The target was a phosphoesterase from an Acidobacteriota bacterium, possibly a single domain of the full protein.

Target sequence: MKMGSRLRRIGFLADTHSSKPDGSDLPQQALDAFAGVDLIVHLGDIGRKGILERLAKLAPVLVPAGDYKGYLPAKDAGDVAPVKVIEGVSGASVGLTFNLSHPDKKITMDESGVQFLAHPLADLMRRRFGREVDVVAFGGTHRQLELEHEGVLFFNPGSPTLPADRRGDDDLGSVAVLDLSADRPRVELVRLSKA

Starting minibinder sequence: MPEPFNMTEEEFLAGATEPVFKRRKRETREAIEKQLRRTDLSRRKKNIARDYLRKLKGVDDAEDLFVFQMDFKKYLIQDLGVQ

In silico complex, binder last:
């Protein structure tokens, strides 16, 4: 897909689990972290869709699964076609998935990180995304993560509302900003805190 | 699974007087606390459950409570193995 030919910086969040119709339970600090991005990607487990309306004031919002099953209540669900891959301005490809270990369990996750079972990564990526990709963004664990494996950058933005790795009352969780403007993709995992 | 978690939205909202809301909010809190007493949950899963408790404190009307319960019910089933 070439819709991202001008994408230089992309905001990523996941696992917001919003329960407020107006999206007021998404911290303003998450929106502030996305200042100046060209696109915002919500990887899944959204909750109420009002947070998407707040995010849309900053940049276009993409929900890669296309089916709004992350919306509650279910009557708010949509039927938009899924998007598996986007491309940045310098040609880097980004695979978008929520559950990294599904379907084949060749890539699994635990509290210590991501485990790659012996299998060619290129084959796993082609099965999952229809092609090899330079970056994989994923969610589901509520834990921020960045690692490189076999030349592919993997990252999880964590959760800006229900972080699995919360360290205190002032710790709000995390989002991520992916920079695709240079030759090599770079991600910033942004930890959010109360003022 | 506590009774309010199995109600339809229509059933839940139709009967949601102030005393009923307070009772259902208390039952929701107790359901989360029950999970925190389990010895078979990972630290990650318990931390998420603790954050649900914190989030519940800000739930102040029946409509928000219903949505909270639906989200927590999904977590109970999919991640905590509760039927």
């Amino acid at each position: 897909m070439k819709m991202g030919s001008r994408l230089r910086r992309i905001g990523f969040l996941a696992d917001t689990h919003s329960s407020k119709p107006d999206g007021s339970d998404l911290p303003q600090q998450a929106l502030d972290a996305f200042a100046g991005v060209d696109l915002i990607v919500h990887l899944g487990d959204i909750g109420r869709k009002g947070i998407l309306e707040r995010l849309a004031k900053l940049a276009p919002v993409l929900v890669p699964a296309g089916d709004y099953k992350g919306y509650l209540p279910a009557k708010d669900a949509g039927d938009v076609a899924p998007v598996k891959v986007i491309e940045g301005v310098s040609g880097a490809s980004v695979g978008l998935t929520f559950n990294l270990s599904h379907p084949d369990k060749k890539i699994t996750m635990d509290e210590s990180g991501v485990q790659f079972l012996a299998h060619p990564l290129a084959d796993l990526m082609r099965r999952r995304f229809g092609r090899e990709v330079d970056v994989v963004a994923f969610g589901g664990t509520h834990r921020q993560l960045e690692l490189e494996h076999e030349g592919v950058l993997f990252f999880n933005p964590g959760s800006p509302t229900l972080p699995a790795d919360r360290r205190g009352d002032d710790d709000l969780g995390s989002v991520a900003v992916l920079d695709l403007s240079a030759d090599r993709p770079r991600v910033e995992l942004v930890r959010l805190s109360k003022a | 699974m506590p009774e309010p978690f199995n109600m339809t939205e229509e059933e839940f909202l139709a009967g949601a007087t102030e005393p009923v809301f307070k009772r259902r909010k208390r039952e929701t809190r107790e359901a989360i606390e029950k999970q925190l007493r389990r010895t078979d949950l990972s630290r990650r899963k318990k931390n998420i459950a603790r954050d649900y408790l914190r989030k519940l404190k800000g739930v102040d009307d029946a409509e928000d409570l219903f949505v909270f319960q639906m989200d927590f019910k999904k977590y109970l089933i999919q991640d905590l193995g509760v039927q």

All structures and binding effects here were computed rather than measured, and the predictions may be mistaken.

## Variant 1: V67F

The swap V67F left predicted binding about the same. In the binder's fourth helix, Val67 had rested against the target's Ser19, Arg48 and Leu72. Phenylalanine kept Ser19 and Arg48 but lost touch with Leu72. The site apparently had room for a ring, though the extra bulk reached no new partner. The starting design remained the incumbent.

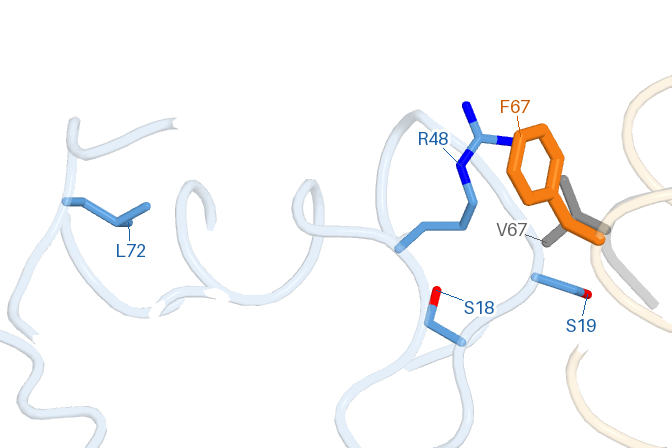
V67F near the target's Ser18, Ser19, Arg48 and Leu72, with the old side chain in gray, the new one in orange and target residues in blue. Only one of the repeated predictions is pictured each time, with dashes for its possible hydrogen bonds; only those that persist from model to model count as bonds in the text.

## Variant 2: E9D, S42L, G58N

Together, E9D, S42L and G58N gave a predicted loss. The binder's Glu9, in the first helix, had formed a salt bridge with the target's Lys75. Its loop residue Ser42 had hydrogen-bonded to the target's Glu111, and the backbone of its Gly58, in the third helix, to the target's Lys20. Aspartate shortens the acid's reach, leucine has no hydroxyl, and asparagine restricts a flexible backbone. Any of these might have mattered, but the variant could not be placed reliably on the target.

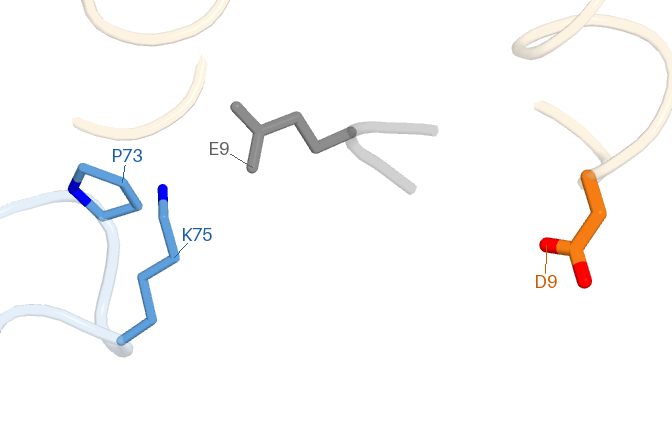
E9D near the target's Pro73 and Lys75, with the variant overlaid on the earlier design's pose.

## Variant 3: D64S

With D64S alone, the modelled interaction got weaker. Asp64, in the binder's fourth helix, had made a salt bridge with the target's Lys20. Serine is shorter and uncharged, so losing that pairing was the likely cause, although the new complex was too uncertain to confirm it.

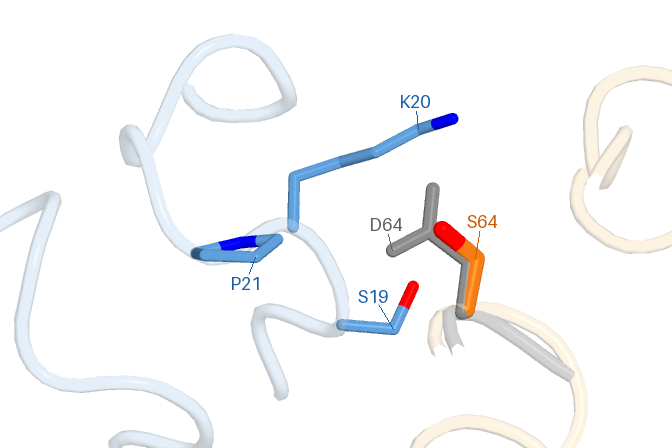
D64S near the target's Ser19, Lys20 and Pro21, with the variant overlaid on the earlier design's pose.

## Variant 4: D71N

D71N made a poorer predicted binder. The binder's Asp71, also in the fourth helix, had hydrogen-bonded to the target's His17 while lying against that residue and Leu72. Asparagine is nearly the same size, but it is neutral and replaces an accepting oxygen with a donor group. No dependable binding mode emerged, which suggested that the site needed the carboxylate as well as the shape.

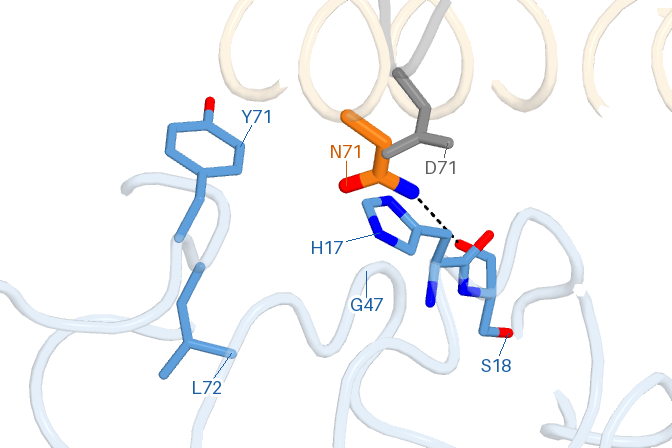
D71N among the target's His17, Ser18, Gly47, Tyr71 and Leu72.

## Variant 5: N47T, F68A, K74R

A predicted loss followed from combining N47T, F68A and K74R. The binder's Asn47, in the third helix, had hydrogen-bonded to the backbone of the target's Ala164. In the binder's fourth helix, Phe68 had only grazed the target's Ser19, and Lys74 had paired with the target's Asp45. Threonine might have fallen short of that backbone, alanine removed a ring that could support the fold, and arginine reshaped the positive charge. The variant's position was unresolved, and no single swap could be blamed.

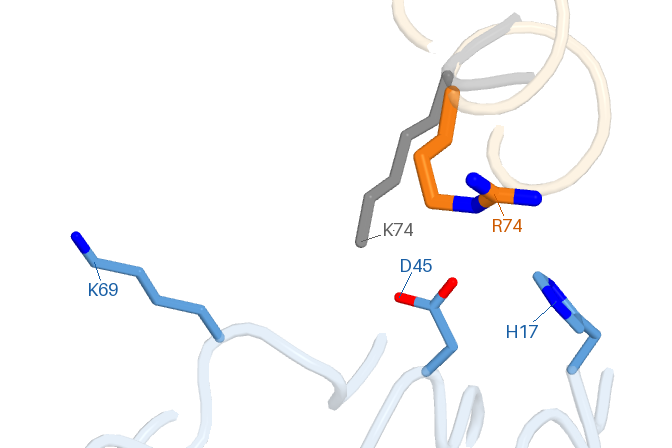
K74R near the target's His17, Asp45 and Lys69, with the variant overlaid on the earlier design's pose.

## Variant 6: E9M, D51L, V67M

The modelled interaction weakened under E9M, D51L and V67M. Asp51, in the binder's third helix, had touched the target's Leu162 and formed a salt bridge with its Arg166. Hydrophobic replacements ruled out both this bridge and the one from the binder's Glu9 to the target's Lys75, while methionine put a longer, flexible chain at binder position 67. Without a trustworthy pose, these effects could not be separated.

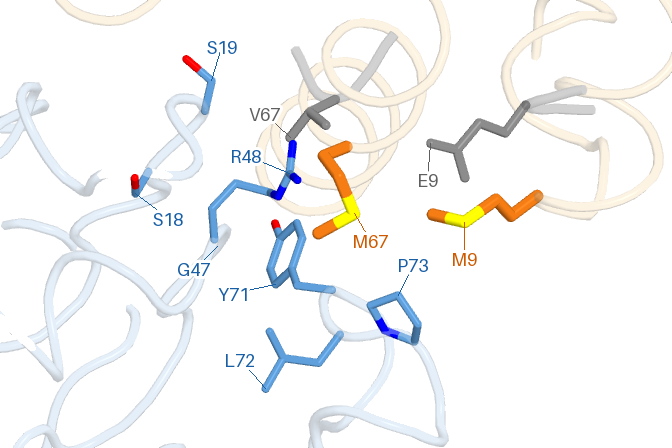
V67M and E9M, shown with target residues including Ser19, Arg48, Leu72 and Pro73.

## Variant 7: E9K

E9K on its own was a predicted loss. It put a positive charge where the binder's Glu9 had paired with the target's Lys75, plausibly turning attraction into repulsion. The variant's placement was doubtful, so this remained an inference, though it fitted the earlier losses that included a shortened or removed acid here.

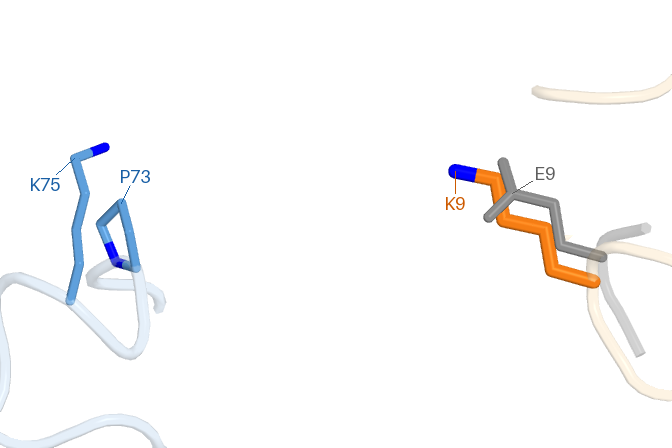
E9K beside the target's Pro73 and Lys75.

## Variant 8: I48T

The variant carrying I48T was a poorer predicted binder. Ile48, in the binder's third helix, had nestled against the target's His142 and Ala164. Threonine keeps the branched shape but is smaller and more polar, so it probably covered that patch less well. No clear arrangement was found for the complex, and the starting design stayed the incumbent.

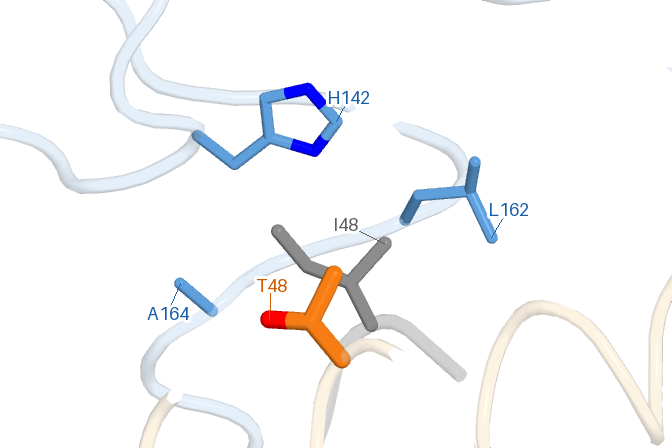
I48T near the target's His142, Leu162 and Ala164.

## Variant 9: R44K, D51Q, F68R

R44K, D51Q and F68R together weakened the modelled interaction. Arg44, in the binder's third helix, had leaned on the target's Ala164, and lysine kept its charge with a smaller end group. Glutamine at binder position 51 gave up the salt bridge to the target's Arg166, and arginine at binder position 68 replaced an aromatic ring with a charge. The pose was unreliable and the cause could not be assigned.

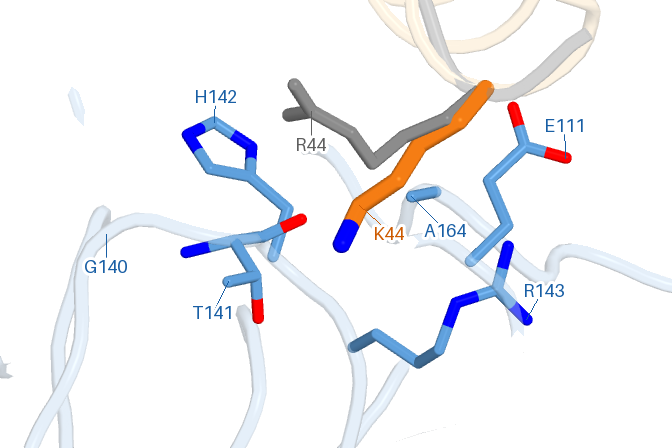
R44K near the target's Glu111, His142, Arg143 and Ala164, with the variant overlaid on the earlier design's pose.

## Variant 10: F68Y

F68Y produced a predicted gain. The binder's new tyrosine, like the phenylalanine before it, only brushed the target's Ser19, so its own contacts did not explain the result. Elsewhere, the binder's Asp60 gained a salt bridge with the target's Lys20, while the binder's Lys55 lost one with the target's Asp25. The added hydroxyl may have acted indirectly, by shifting how the binder sat. This variant became the incumbent.

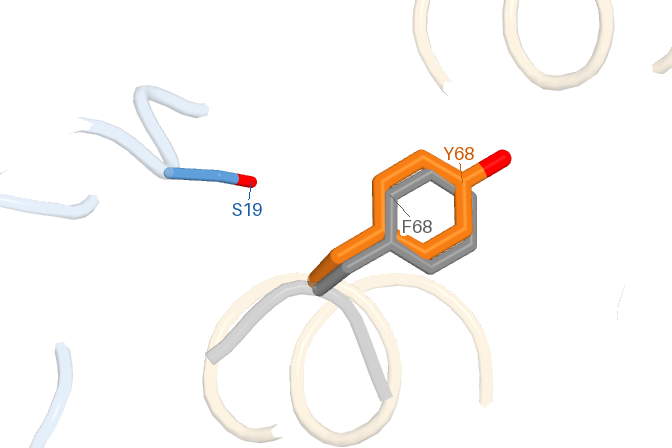
F68Y beside the target's Ser19.

## Variant 11: E9M, S42E, D64L

Adding E9M, S42E and D64L brought a large predicted loss. The binder's Met9 and Glu42 found no stable partners, forfeiting the salt bridge to the target's Lys75 and the hydrogen bond to its Glu111. In the incumbent, the binder's Asp64 had paired with both Lys20 and Arg48 of the target. Leucine instead lay against the target's Gly47, Arg48 and Pro73, with the whole binder in a different pose. The new hydrophobic contacts apparently did not make up for the combined loss of polar ones.

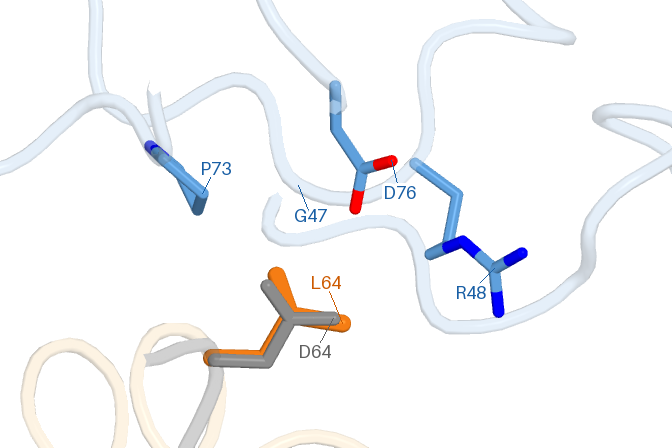
D64L near the target's Gly47, Arg48, Pro73 and Asp76, with the old binder overlaid on the new pose.

## Variant 12: D64S

D64S, this time on the incumbent carrying F68Y, made a much poorer predicted binder. Serine could not form the salt bridges that the binder's Asp64 had made with the target's Lys20 and Arg48, and no credible pose resulted. The same swap had now cost predicted binding in both backgrounds, a strong hint that this basic patch needed an acid.

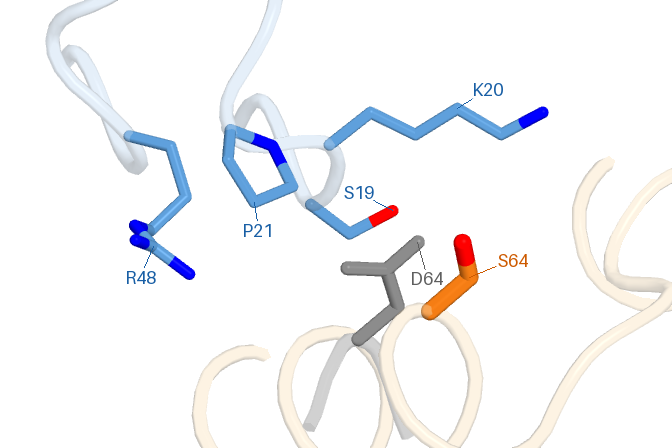
D64S near the target's Ser19, Lys20, Pro21 and Arg48.

## Variant 13: D51S

With D51S, the modelled interaction got much stronger. The binder's Asp51 had touched the target's Leu162 and Pro163 and paired with its Arg166. Serine gave up the salt bridge, stayed against Leu162 and hydrogen-bonded to the backbone of Pro163. A small hydroxyl-bearing side chain may have fitted this loop more closely than the acid did. That would also be consistent with the losses involving the bulkier leucine and glutamine, though both came with other swaps.

Elsewhere, the binder's Lys55 regained its bridge to the target's Asp25, and the binder's Val67 met the target's Ser19 again. The binder's Arg44 left the target's Ala164, and the binder's Asp64 lost its bridge to the target's Arg48. The variant took over as incumbent, carrying F68Y and D51S.

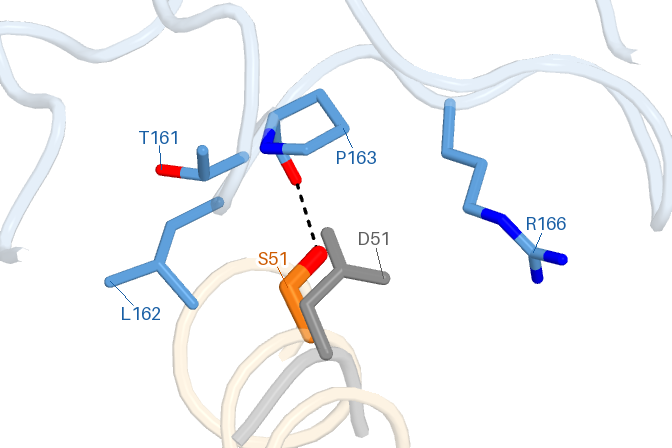
D51S near the target's Thr161, Leu162, Pro163 and Arg166.

## Variant 14: R44Q, K55M, V67F

The combination of R44Q, K55M and V67F was a better predicted binder. The binder's Arg44 had hydrogen-bonded to the backbone of the target's Thr141 and lain against its Arg143, a like charge. Neutral glutamine instead bonded to the backbone of the target's Glu111 and touched Glu111 and Ala164.

Lys55, in the binder's third helix, had made polar links to the target's His17, Ser19 and Asp25. Methionine traded these for close contact with the target's Asp25 and Thr161, while keeping Leu162. The binder's Phe67 extended valine's contacts with the target's Ser19 and Arg48 to Leu72 and Pro73.

The binder also engaged the target's Arg166 through Asn47, the Arg50 backbone and Ser51, though its Arg54 lost close contact there and Ser51 released the target's Pro163. Broader nonpolar contact may have driven the gain, but no swap could be credited alone, and V67F by itself had earlier made no real difference. All three were carried into the new incumbent.

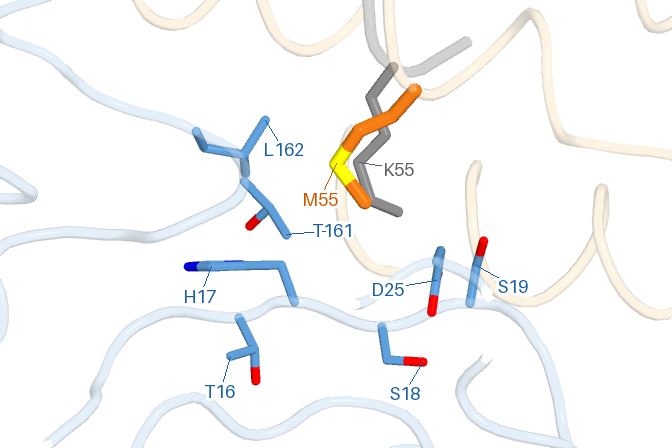
K55M near the target's His17, Ser19, Asp25, Thr161 and Leu162.

## Variant 15: E63I, Y68F, D71R

E63I, Y68F and D71R led to a large predicted loss. Isoleucine removed the salt bridge between Glu63, in the binder's fourth helix, and the target's Arg48. Y68F undid an earlier gain, and D71R placed a long, positive side chain where the binder's aspartate had bonded to the target's His17. Each was a plausible cause, but the complex could not be modelled with confidence, and the incumbent stood.

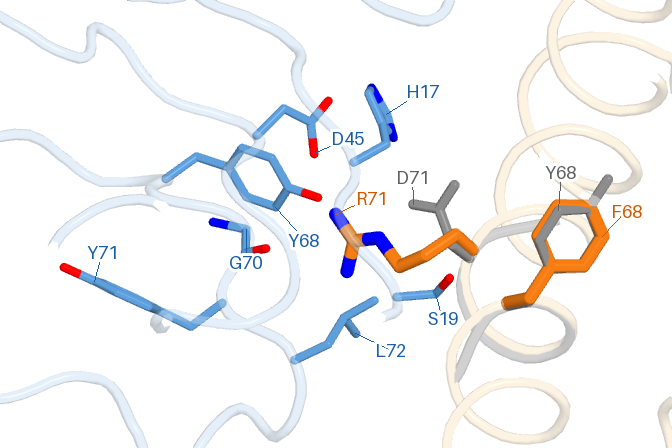
D71R and Y68F near the target's His17, Ser19, Asp45, Tyr68 and Leu72, with the variant overlaid on the earlier design's pose.

## The resulting design

The best design was variant 14, carrying R44Q, D51S, K55M, V67F and F68Y. It was a far better predicted binder than the start, with a confidently modelled interface.

Final sequence: MPEPFNMTEEEFLAGATEPVFKRRKRETREAIEKQLRRTDLSRQKKNIARSYLRMLKGVDDAEDLFFYQMDFKKYLIQDLGVQ

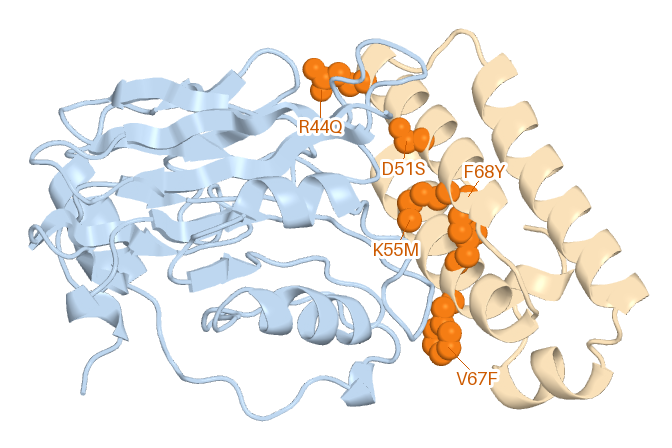
The whole final complex, with the target in pale blue, the binder in pale orange and the side chains that differ from the start as orange spheres.

## What the predictions favored

The binder's third and fourth helices carried most of the modelled interface, chiefly against target loops. Along the third, the predictions favored hydrophobic Ile48 against the target's His142 and Ala164, and a small, polar Ser51 beside the target's Leu162 and Arg166. The binder's Tyr52 and Met55 also covered Leu162, while its Ser42, Gln44 and Asn47 supplied hydrogen bonds to the target's Glu111 and Ala164.

In and just before the fourth helix, the predictions favored acids: the binder's Asp60 and Asp64 facing the target's Lys20, Glu63 facing its Arg48, and Asp71 at its His17. The binder's Phe67 and Met70 covered the target's Leu72, and tyrosine did better than phenylalanine at binder position 68 despite little direct contact. Support for Gln44, Met55 and Phe67 came only as a group.

The clearest things to avoid were removing the charge at binder position 64 or 71, making position 48 smaller and polar, and reversing the charge at position 9, although Glu9 was not part of the final interface. Salt bridges were not all worth keeping, since the largest predicted gain came from giving one up at position 51.